Antibody recognition of a charged surface on a DUF1737 protein

A surface rich in charged side chains is well served by water, and a binder must compensate for the water it displaces. This site on a DUF1737 domain-containing protein poses that problem in mixed form: an acidic loop runs into a helix bearing both hydrophobic and charged residues, with a basic patch nearby. The binder is an antibody Fv. None of its variants has been made or assayed, and all structures and outcomes are computed.

Target sequence: MKLYRYLTGPDDSAFCARVTKALNHGWELYEAPTMTFNGTHVIVGQAICKTIDENYDPEMDILDVLKNNA

Starting Fv: VH: EVQLVESGGGLVKPGGSLRLSCAASGFTLSRFDMHWVRQTPEKRLEWVATITSYKGRTYFPDSVKGRFTISRDNAKNSLYLQMNSLRAEDTAVYYCARLSVNIYYGNHDENHVWGQGTTVTVSS VL: DIVMTQTPLSLSVTPGQPASISCKSSQRVIDDDNVNWLNWYLQKPGQSPQLLIYYGTNRFSGVPDRFSGSGSGTDFTLKISRVEAEDVGVYYCMQRFEYPYTFGGGTKVEIK

Predicted structure:
Amino acid sequence: MKLYRYLTGPDDSAFCARVTKALNHGWELYEAPTMTFNGTHVIVGQAICKTIDENYDPEMDILDVLKNNA
Amino acid sequence: EVQLVESGGGLVKPGGSLRLSCAASGFTLSRFDMHWVRQTPEKRLEWVATITSYKGRTYFPDSVKGRFTISRDNAKNSLYLQMNSLRAEDTAVYYCARLSVNIYYGNHDENHVWGQGTTVTVSS
Amino acid sequence: DIVMTQTPLSLSVTPGQPASISCKSSQRVIDDDNVNWLNWYLQKPGQSPQLLIYYGTNRFSGVPDRFSGSGSGTDFTLKISRVEAEDVGVYYCMQRFEYPYTFGGGTKVEIK
């Protein structure tokens, strides 16, 4: 099954570190990063995807699956 | 309706063994992380075991690690806790639990469930 | 291990008055996706624990709206706007952020 996360945060090195960690844990970048101004701060986003060896089941608790495959 | 029913509790001497069972109904047990939680006579709640839905990985606190094992039987839709080398401090009510809150994305089946518990007493 | 500290240890409340329970974790229980892995439970006399609040702030299905959760990271609060006789029991917070999963020591709520 395919997992999806949309990482968001400030445009800083901590966000880059979160993305780097994900890339080294089997996640792949999906599409270009995003950027917006929320009226106070710049917020960046990056979608990431990962394939795991499990069949998708709509009855799964997807938050537990994401937690166990972070 | 989702239910968990524990069984197999009882009186056992220190150093003895017990196997607790938990029968699940209303959901497929293997789709969820499943847990055992115990409540001491002092009413403290302690997590004691997890088996994950994905790859069936198991986790334990140091207090029971190496003495307790957790397993499931998908054909019987049942969860088990094997307790070996029991000690007086293992005396508790043992609950099986599903601690997740979402079965379906954006649906009404947010079933977080605990069983009624089974009592284990370890004394001479 | 993440230590969960609840205050107060007990509350005696006049019916219809508010109550507030604090839960503080020794480490952050919020993940990289900004999810707080903190639950609140009520255990009524003679019953198993029942879920009130999940992910720090979300009211579980069937829980009255007089219960609310707030806080993030390390500091969490459960509030009961108007305590009723059925709210008597022991309240626990629990983190499910990392192993070992840990509970607070409990807060006993009684009616005056």

Numbering is sequential along each chain. Binder residues carry the label VH or VL, and unlabelled residues belong to the target. Each design is built on and compared with the baseline, the best design so far.

The first design makes the change VH Y105A in CDR-H3, where the tyrosine has no persistent contact with the target. It ranks better and becomes the baseline. Alanine makes no lasting contact either, so contacts do not explain the gain; a smaller residue may let the loop settle more easily.

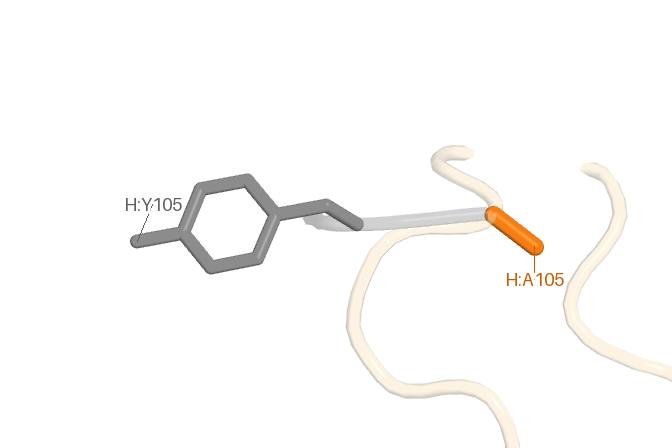
VH Y105A, with the old binder laid onto the new pose, the old side chain gray and the new one orange; target residues, blue in close-ups, are too distant to appear. Throughout, dashed lines are the polar contacts of just the one model drawn; the text counts only contacts that most of the models share.

The next design combines VH T52L in CDR-H2 with VL R96K in CDR-L3. The threonine only grazes Asn68, while the arginine forms a salt bridge with Asp64 and a backbone hydrogen bond to Lys67. The modelled interface improves, and both changes are kept. Leucine rests against Asn68 and lysine preserves the arginine's interactions, although VH Tyr54 loses contacts with Asp53 and Asn69. Fuller packing may contribute, but neither change is tested alone.

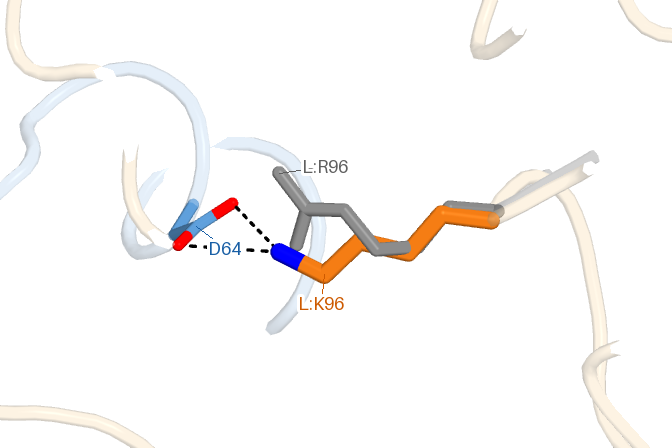
VL R96K beside target Asp64.

VH N102S shortens a CDR-H3 asparagine that hydrogen-bonds to the backbone of Glu59 and Met60, lies against Asp61 and bonds to it through its own backbone. Predicted affinity is lower, and the baseline stands. Serine retains only a glancing contact with Asp61, probably because it cannot reach as far along the target loop.

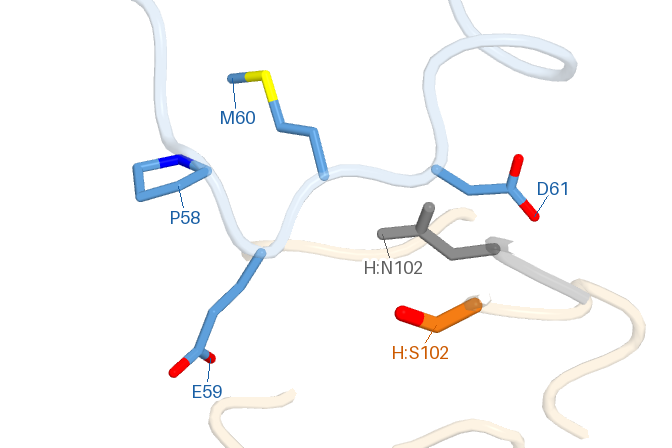
VH N102S with target Pro58, Glu59, Met60 and Asp61.

VL D32R reverses a charge in CDR-L1, where the aspartate forms a salt bridge with Lys21 and a backbone hydrogen bond to Arg18. The design is far less likely to bind, by the model, and is dropped. No reliable pose emerges. A plausible cause is that arginine brings repulsion to a basic patch where aspartate offers attraction.

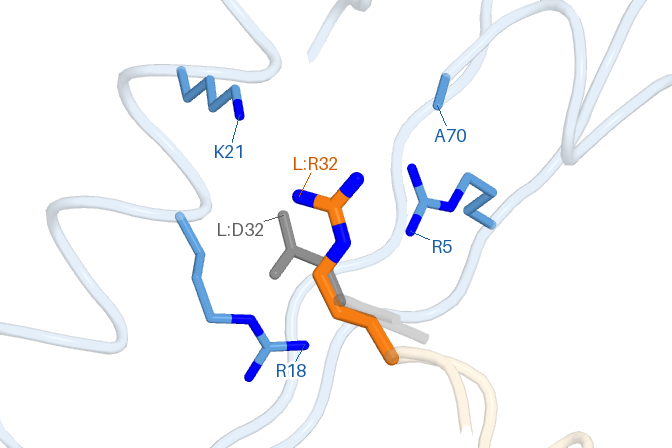
VL D32R with target Arg5, Arg18, Lys21 and Ala70.

VH A105G, VH G106E and VL K96R come together. Neither VH residue has a steady partner on the target, and the VL lysine engages Asp64 and Lys67. The combination is computed to be favorable and becomes the baseline. VH Glu106 hydrogen-bonds to Tyr56, lies against Tyr56 and Pro58, and pairs backbone to backbone with Pro58. VH Gly105 brushes the target, and VL Arg96 keeps the lysine's partners. Elsewhere, VH Lys55 gains a salt bridge with Asp53 and VH Tyr104 meets Leu63. Broader coverage of the target loop may explain the gain, which belongs to the changes as a set.

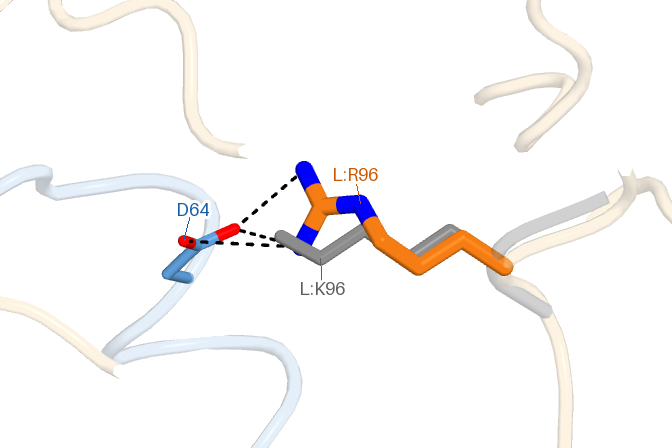
VL K96R beside target Asp64.

VH D33N neutralizes a CDR-H1 aspartate that hydrogen-bonds to Asn68 but sits near the like charge of Asp64. The design ranks worse, so the aspartate stays. Asparagine only skims those residues, and hydrogen bonds from VL Arg96 and VL Tyr101 to Lys67 disappear, though others form. The bond to Asn68 seems to be worth more than relief from repulsion.

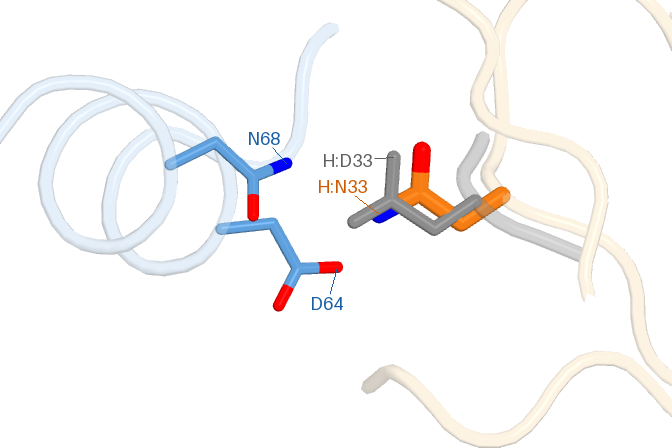
VH D33N with target Asp64 and Asn68.

VH E106V and VL R96H replace the glutamate lying against Tyr56 and Pro58 and the arginine paired with Asp64. The ranking is essentially unchanged, and the baseline is retained. Valine has no lasting contact, and histidine keeps only the backbone bond to Lys67. New interactions may compensate, including VH Ser100 with Asp64 and VH Tyr104 with Ile62. A contact that looks convincing in a structure can thus be dispensable.

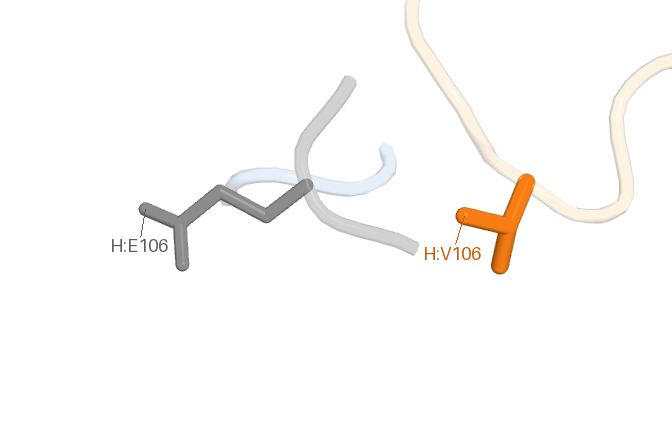
VH E106V, with the old binder laid onto the new pose and no target residue near enough to draw.

VH G105S is paired with VL F97L. The glycine lightly touches Pro58, Met60 and Ile62, and the phenylalanine just reaches Lys67. Predicted affinity is higher, and this design becomes the baseline. Serine settles against Glu59, while leucine remains marginal at Lys67. VH Ser100 now hydrogen-bonds to Asp61 and Asp64, and the VH Ile103 backbone to Asp61, although VH Asn102 gives up its bond to Glu59. The benefit may lie in this rearranged network around Asp61, but it cannot be assigned to either change alone.

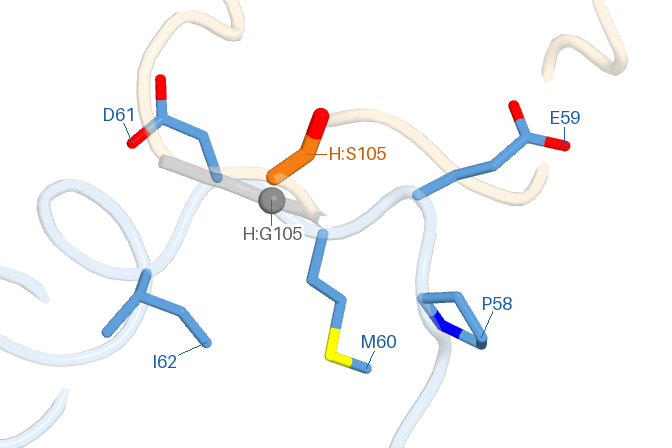
VH G105S with target residues Pro58 through Ile62.

VH D33T and VH N107R alter the aspartate bonded to Asn68 and a CDR-H3 asparagine at the fringe of Pro58 and Glu59. The modelled interface deteriorates sharply, and neither change is kept. Neither new residue holds a contact, and the salt bridge from VH Arg31 to Glu59 is lost, as is the packing of VH Leu52 against Asn68. This agrees with a preference for aspartate at VH position 33, though the arginine may share responsibility.

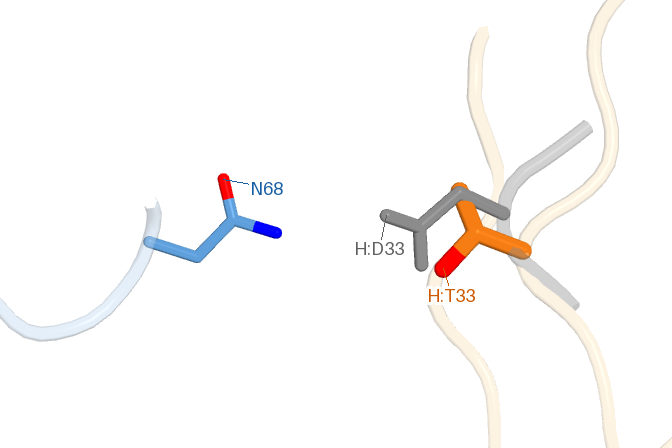
VH D33T with target Asn68.

VH R31Y and VH N102Y introduce tyrosines. The CDR-H1 arginine forms salt bridges with Asp57 and Glu59, and the asparagine exchanges hydrogen bonds with Asp61. The design ranks far worse and is set aside. VH Tyr31 hydrogen-bonds to Asp57 and both rings lean on Met60, but VH Ser100 and VH Ile103 lose their bonds to Asp61. Aromatic packing appears to be a poor exchange for charge pairing and closely fitted hydrogen bonds.

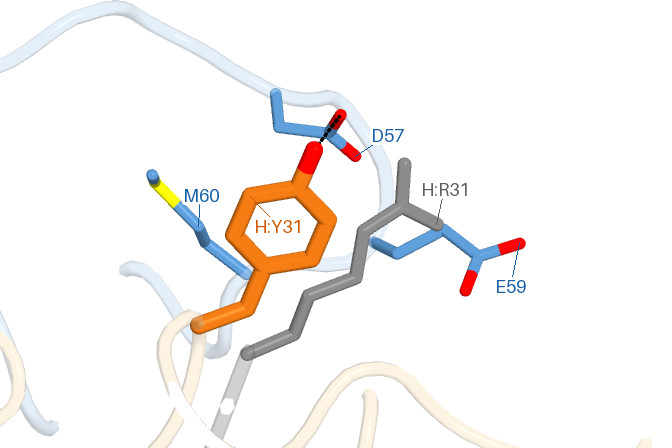
VH R31Y with target Asp57, Glu59 and Met60.

VH N102Y appears again, now with VH E106W, replacing the asparagine at Asp61 and the glutamate at Tyr56 and Pro58. The pair is computed to be strongly unfavorable, and the baseline holds. Tyrosine scarcely reaches Asp61, tryptophan finds no stable partner, and the bonds from VH Ser100 and VH Ile103 vanish again. The repetition suggests that a ring at VH position 102 disturbs the network, although neither design isolates it.

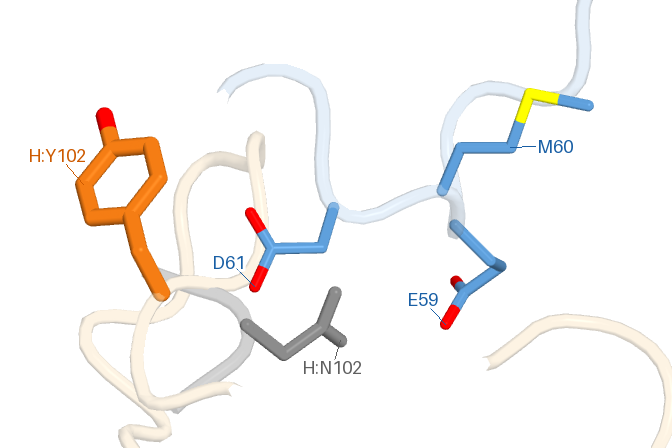
VH N102Y with target Glu59, Met60 and Asp61.

VH N102V, made alone, puts a branched nonpolar side chain in place of the amide bonded to the Asp61 backbone. The design is less likely to bind, by the model, and is not kept. Valine preserves the bond from its own backbone to Asp61, but its side chain can form none. Together with serine and tyrosine, it suggests that the position needs both the size and the polarity of asparagine.

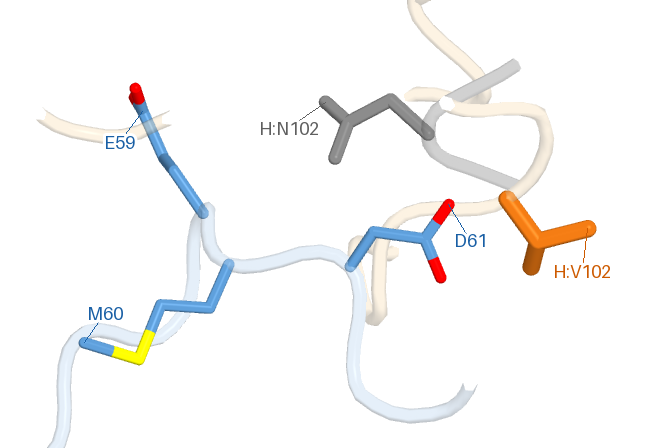
VH N102V with target Glu59, Met60 and Asp61.

VH S100Y enlarges the CDR-H3 serine that hydrogen-bonds to Asp61 and Asp64. Predicted affinity is much lower, so serine remains. Tyrosine lies along Glu59, Met60 and Asp61 and bonds to the Glu59 backbone, but the serine's bonds are gone, along with the VH Arg31 salt bridge to Glu59 and the VH Asn102 backbone bond to Asp61. The ring probably gains its own contacts by displacing its neighbours.

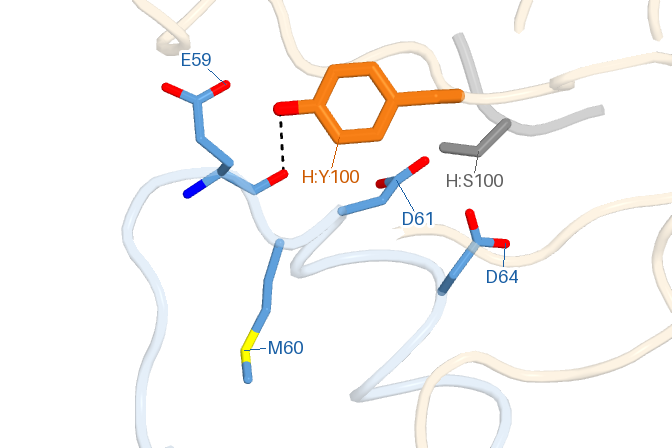
VH S100Y with target Glu59, Met60, Asp61 and Asp64.

VH E106G and VL L97F restore starting residues, removing the glutamate at Tyr56 and Pro58 and the leucine that grazes Lys67. The design ranks far worse and is discarded. Phenylalanine gains a backbone bond to Lys67, but glycine has no steady contact, and VH Asn102 and VH Ile103 lose bonds to Asp61. Since valine is tolerated at VH position 106 in another setting, lost glutamate contacts are an incomplete explanation. Glycine may loosen the loop, and the VL change may also matter.

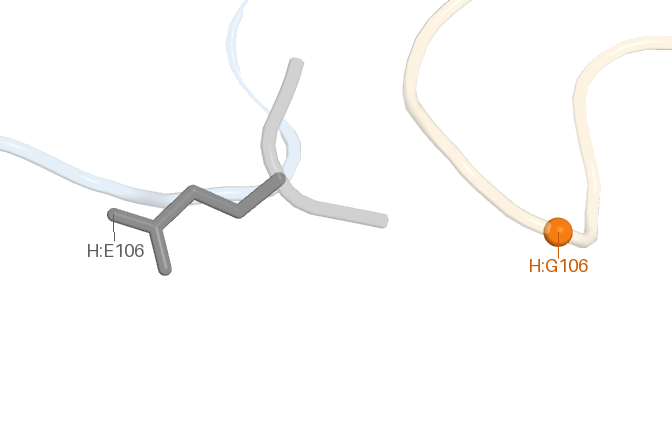
VH E106G, with the old binder laid onto the new pose and no target residue within drawing range.

VH Y104W is combined with VL Y101A. The VH tyrosine rests on Leu63 and pairs backbones with Ile62, while the VL tyrosine hydrogen-bonds to Lys67. Predicted affinity is about the same, and the baseline is unchanged. Tryptophan still covers Leu63, without the Ile62 bond, and alanine makes no lasting contact. Added contacts from VH Asn102 to Glu59 and Asp61 may offset the losses.

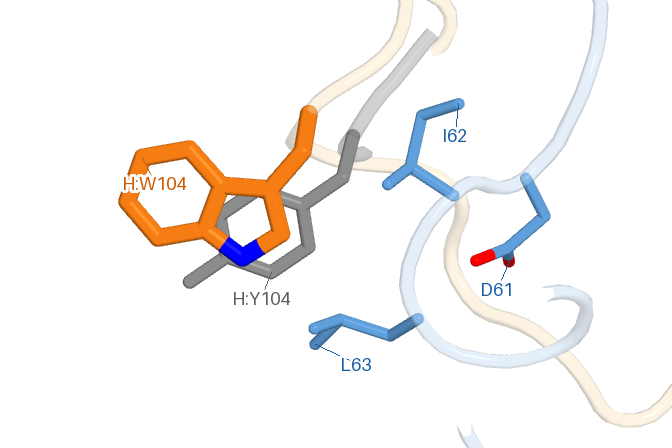
VH Y104W with target Asp61, Ile62 and Leu63.

VH S100K, VL D32Q and VL Y101D each alter a charge. The serine bonds to Asp61 and Asp64, the aspartate to Arg18 and Lys21, and the tyrosine to Lys67. The combination is computed to be highly unfavorable and is not adopted. Its pose is too uncertain for contacts to be read. Crowding at VH position 100 and loss of the acid at VL position 32 would both fit the earlier results, but the effects cannot be separated.

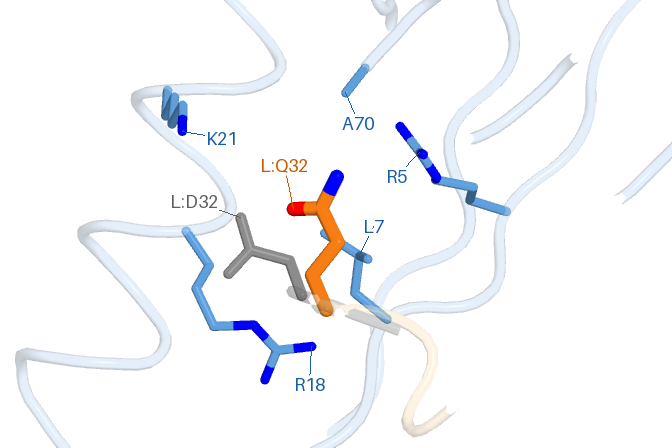
VL D32Q with target Arg5, Leu7, Arg18, Lys21 and Ala70.

The best design overall is the baseline established by VH G105S and VL F97L. It differs from the start by VH T52L, VH Y105S, VH G106E and VL F97L. It ranks far better than the start, and its interface is predicted with moderate confidence.

Final Fv: VH: EVQLVESGGGLVKPGGSLRLSCAASGFTLSRFDMHWVRQTPEKRLEWVATILSYKGRTYFPDSVKGRFTISRDNAKNSLYLQMNSLRAEDTAVYYCARLSVNIYSENHDENHVWGQGTTVTVSS VL: DIVMTQTPLSLSVTPGQPASISCKSSQRVIDDDNVNWLNWYLQKPGQSPQLLIYYGTNRFSGVPDRFSGSGSGTDFTLKISRVEAEDVGVYYCMQRLEYPYTFGGGTKVEIK

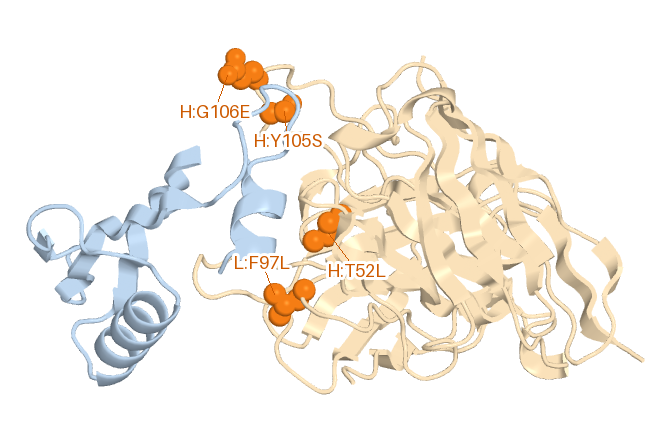
The final complex, with the target pale blue, the binder pale orange and the side chains that differ from the start as orange spheres.

The predictions favor a binder that meets Asp61 and Asp64 with compact polar residues and backbone hydrogen bonds, centred on VH Ser100, VH Asn102 and the VH Ile103 backbone. Complementary charges flank this centre: VH Arg31 and VH Lys55 face the acidic loop, while VL Asp32 and VL Asp33 face Lys21 and Arg5. Asn68 takes a hydrogen bond from VH Asp33 and packing from VH Leu52, and Leu63 is covered by the hydrophobic surfaces of VH Tyr104, VL Val35, VL Trp37 and VL Tyr55. A small residue is favored at VH position 105. Glutamate suits VH position 106, though that evidence comes only from combined changes.

There appears to be some latitude at VH position 104 and VL positions 96 and 101. The predictions disfavor bulk at VH position 100, the tested replacements of VH Asn102 and VH Asp33, and positive charge at VL position 32. Along the acidic loop, they favor preserving fitted hydrogen bonds over adding aromatic surface.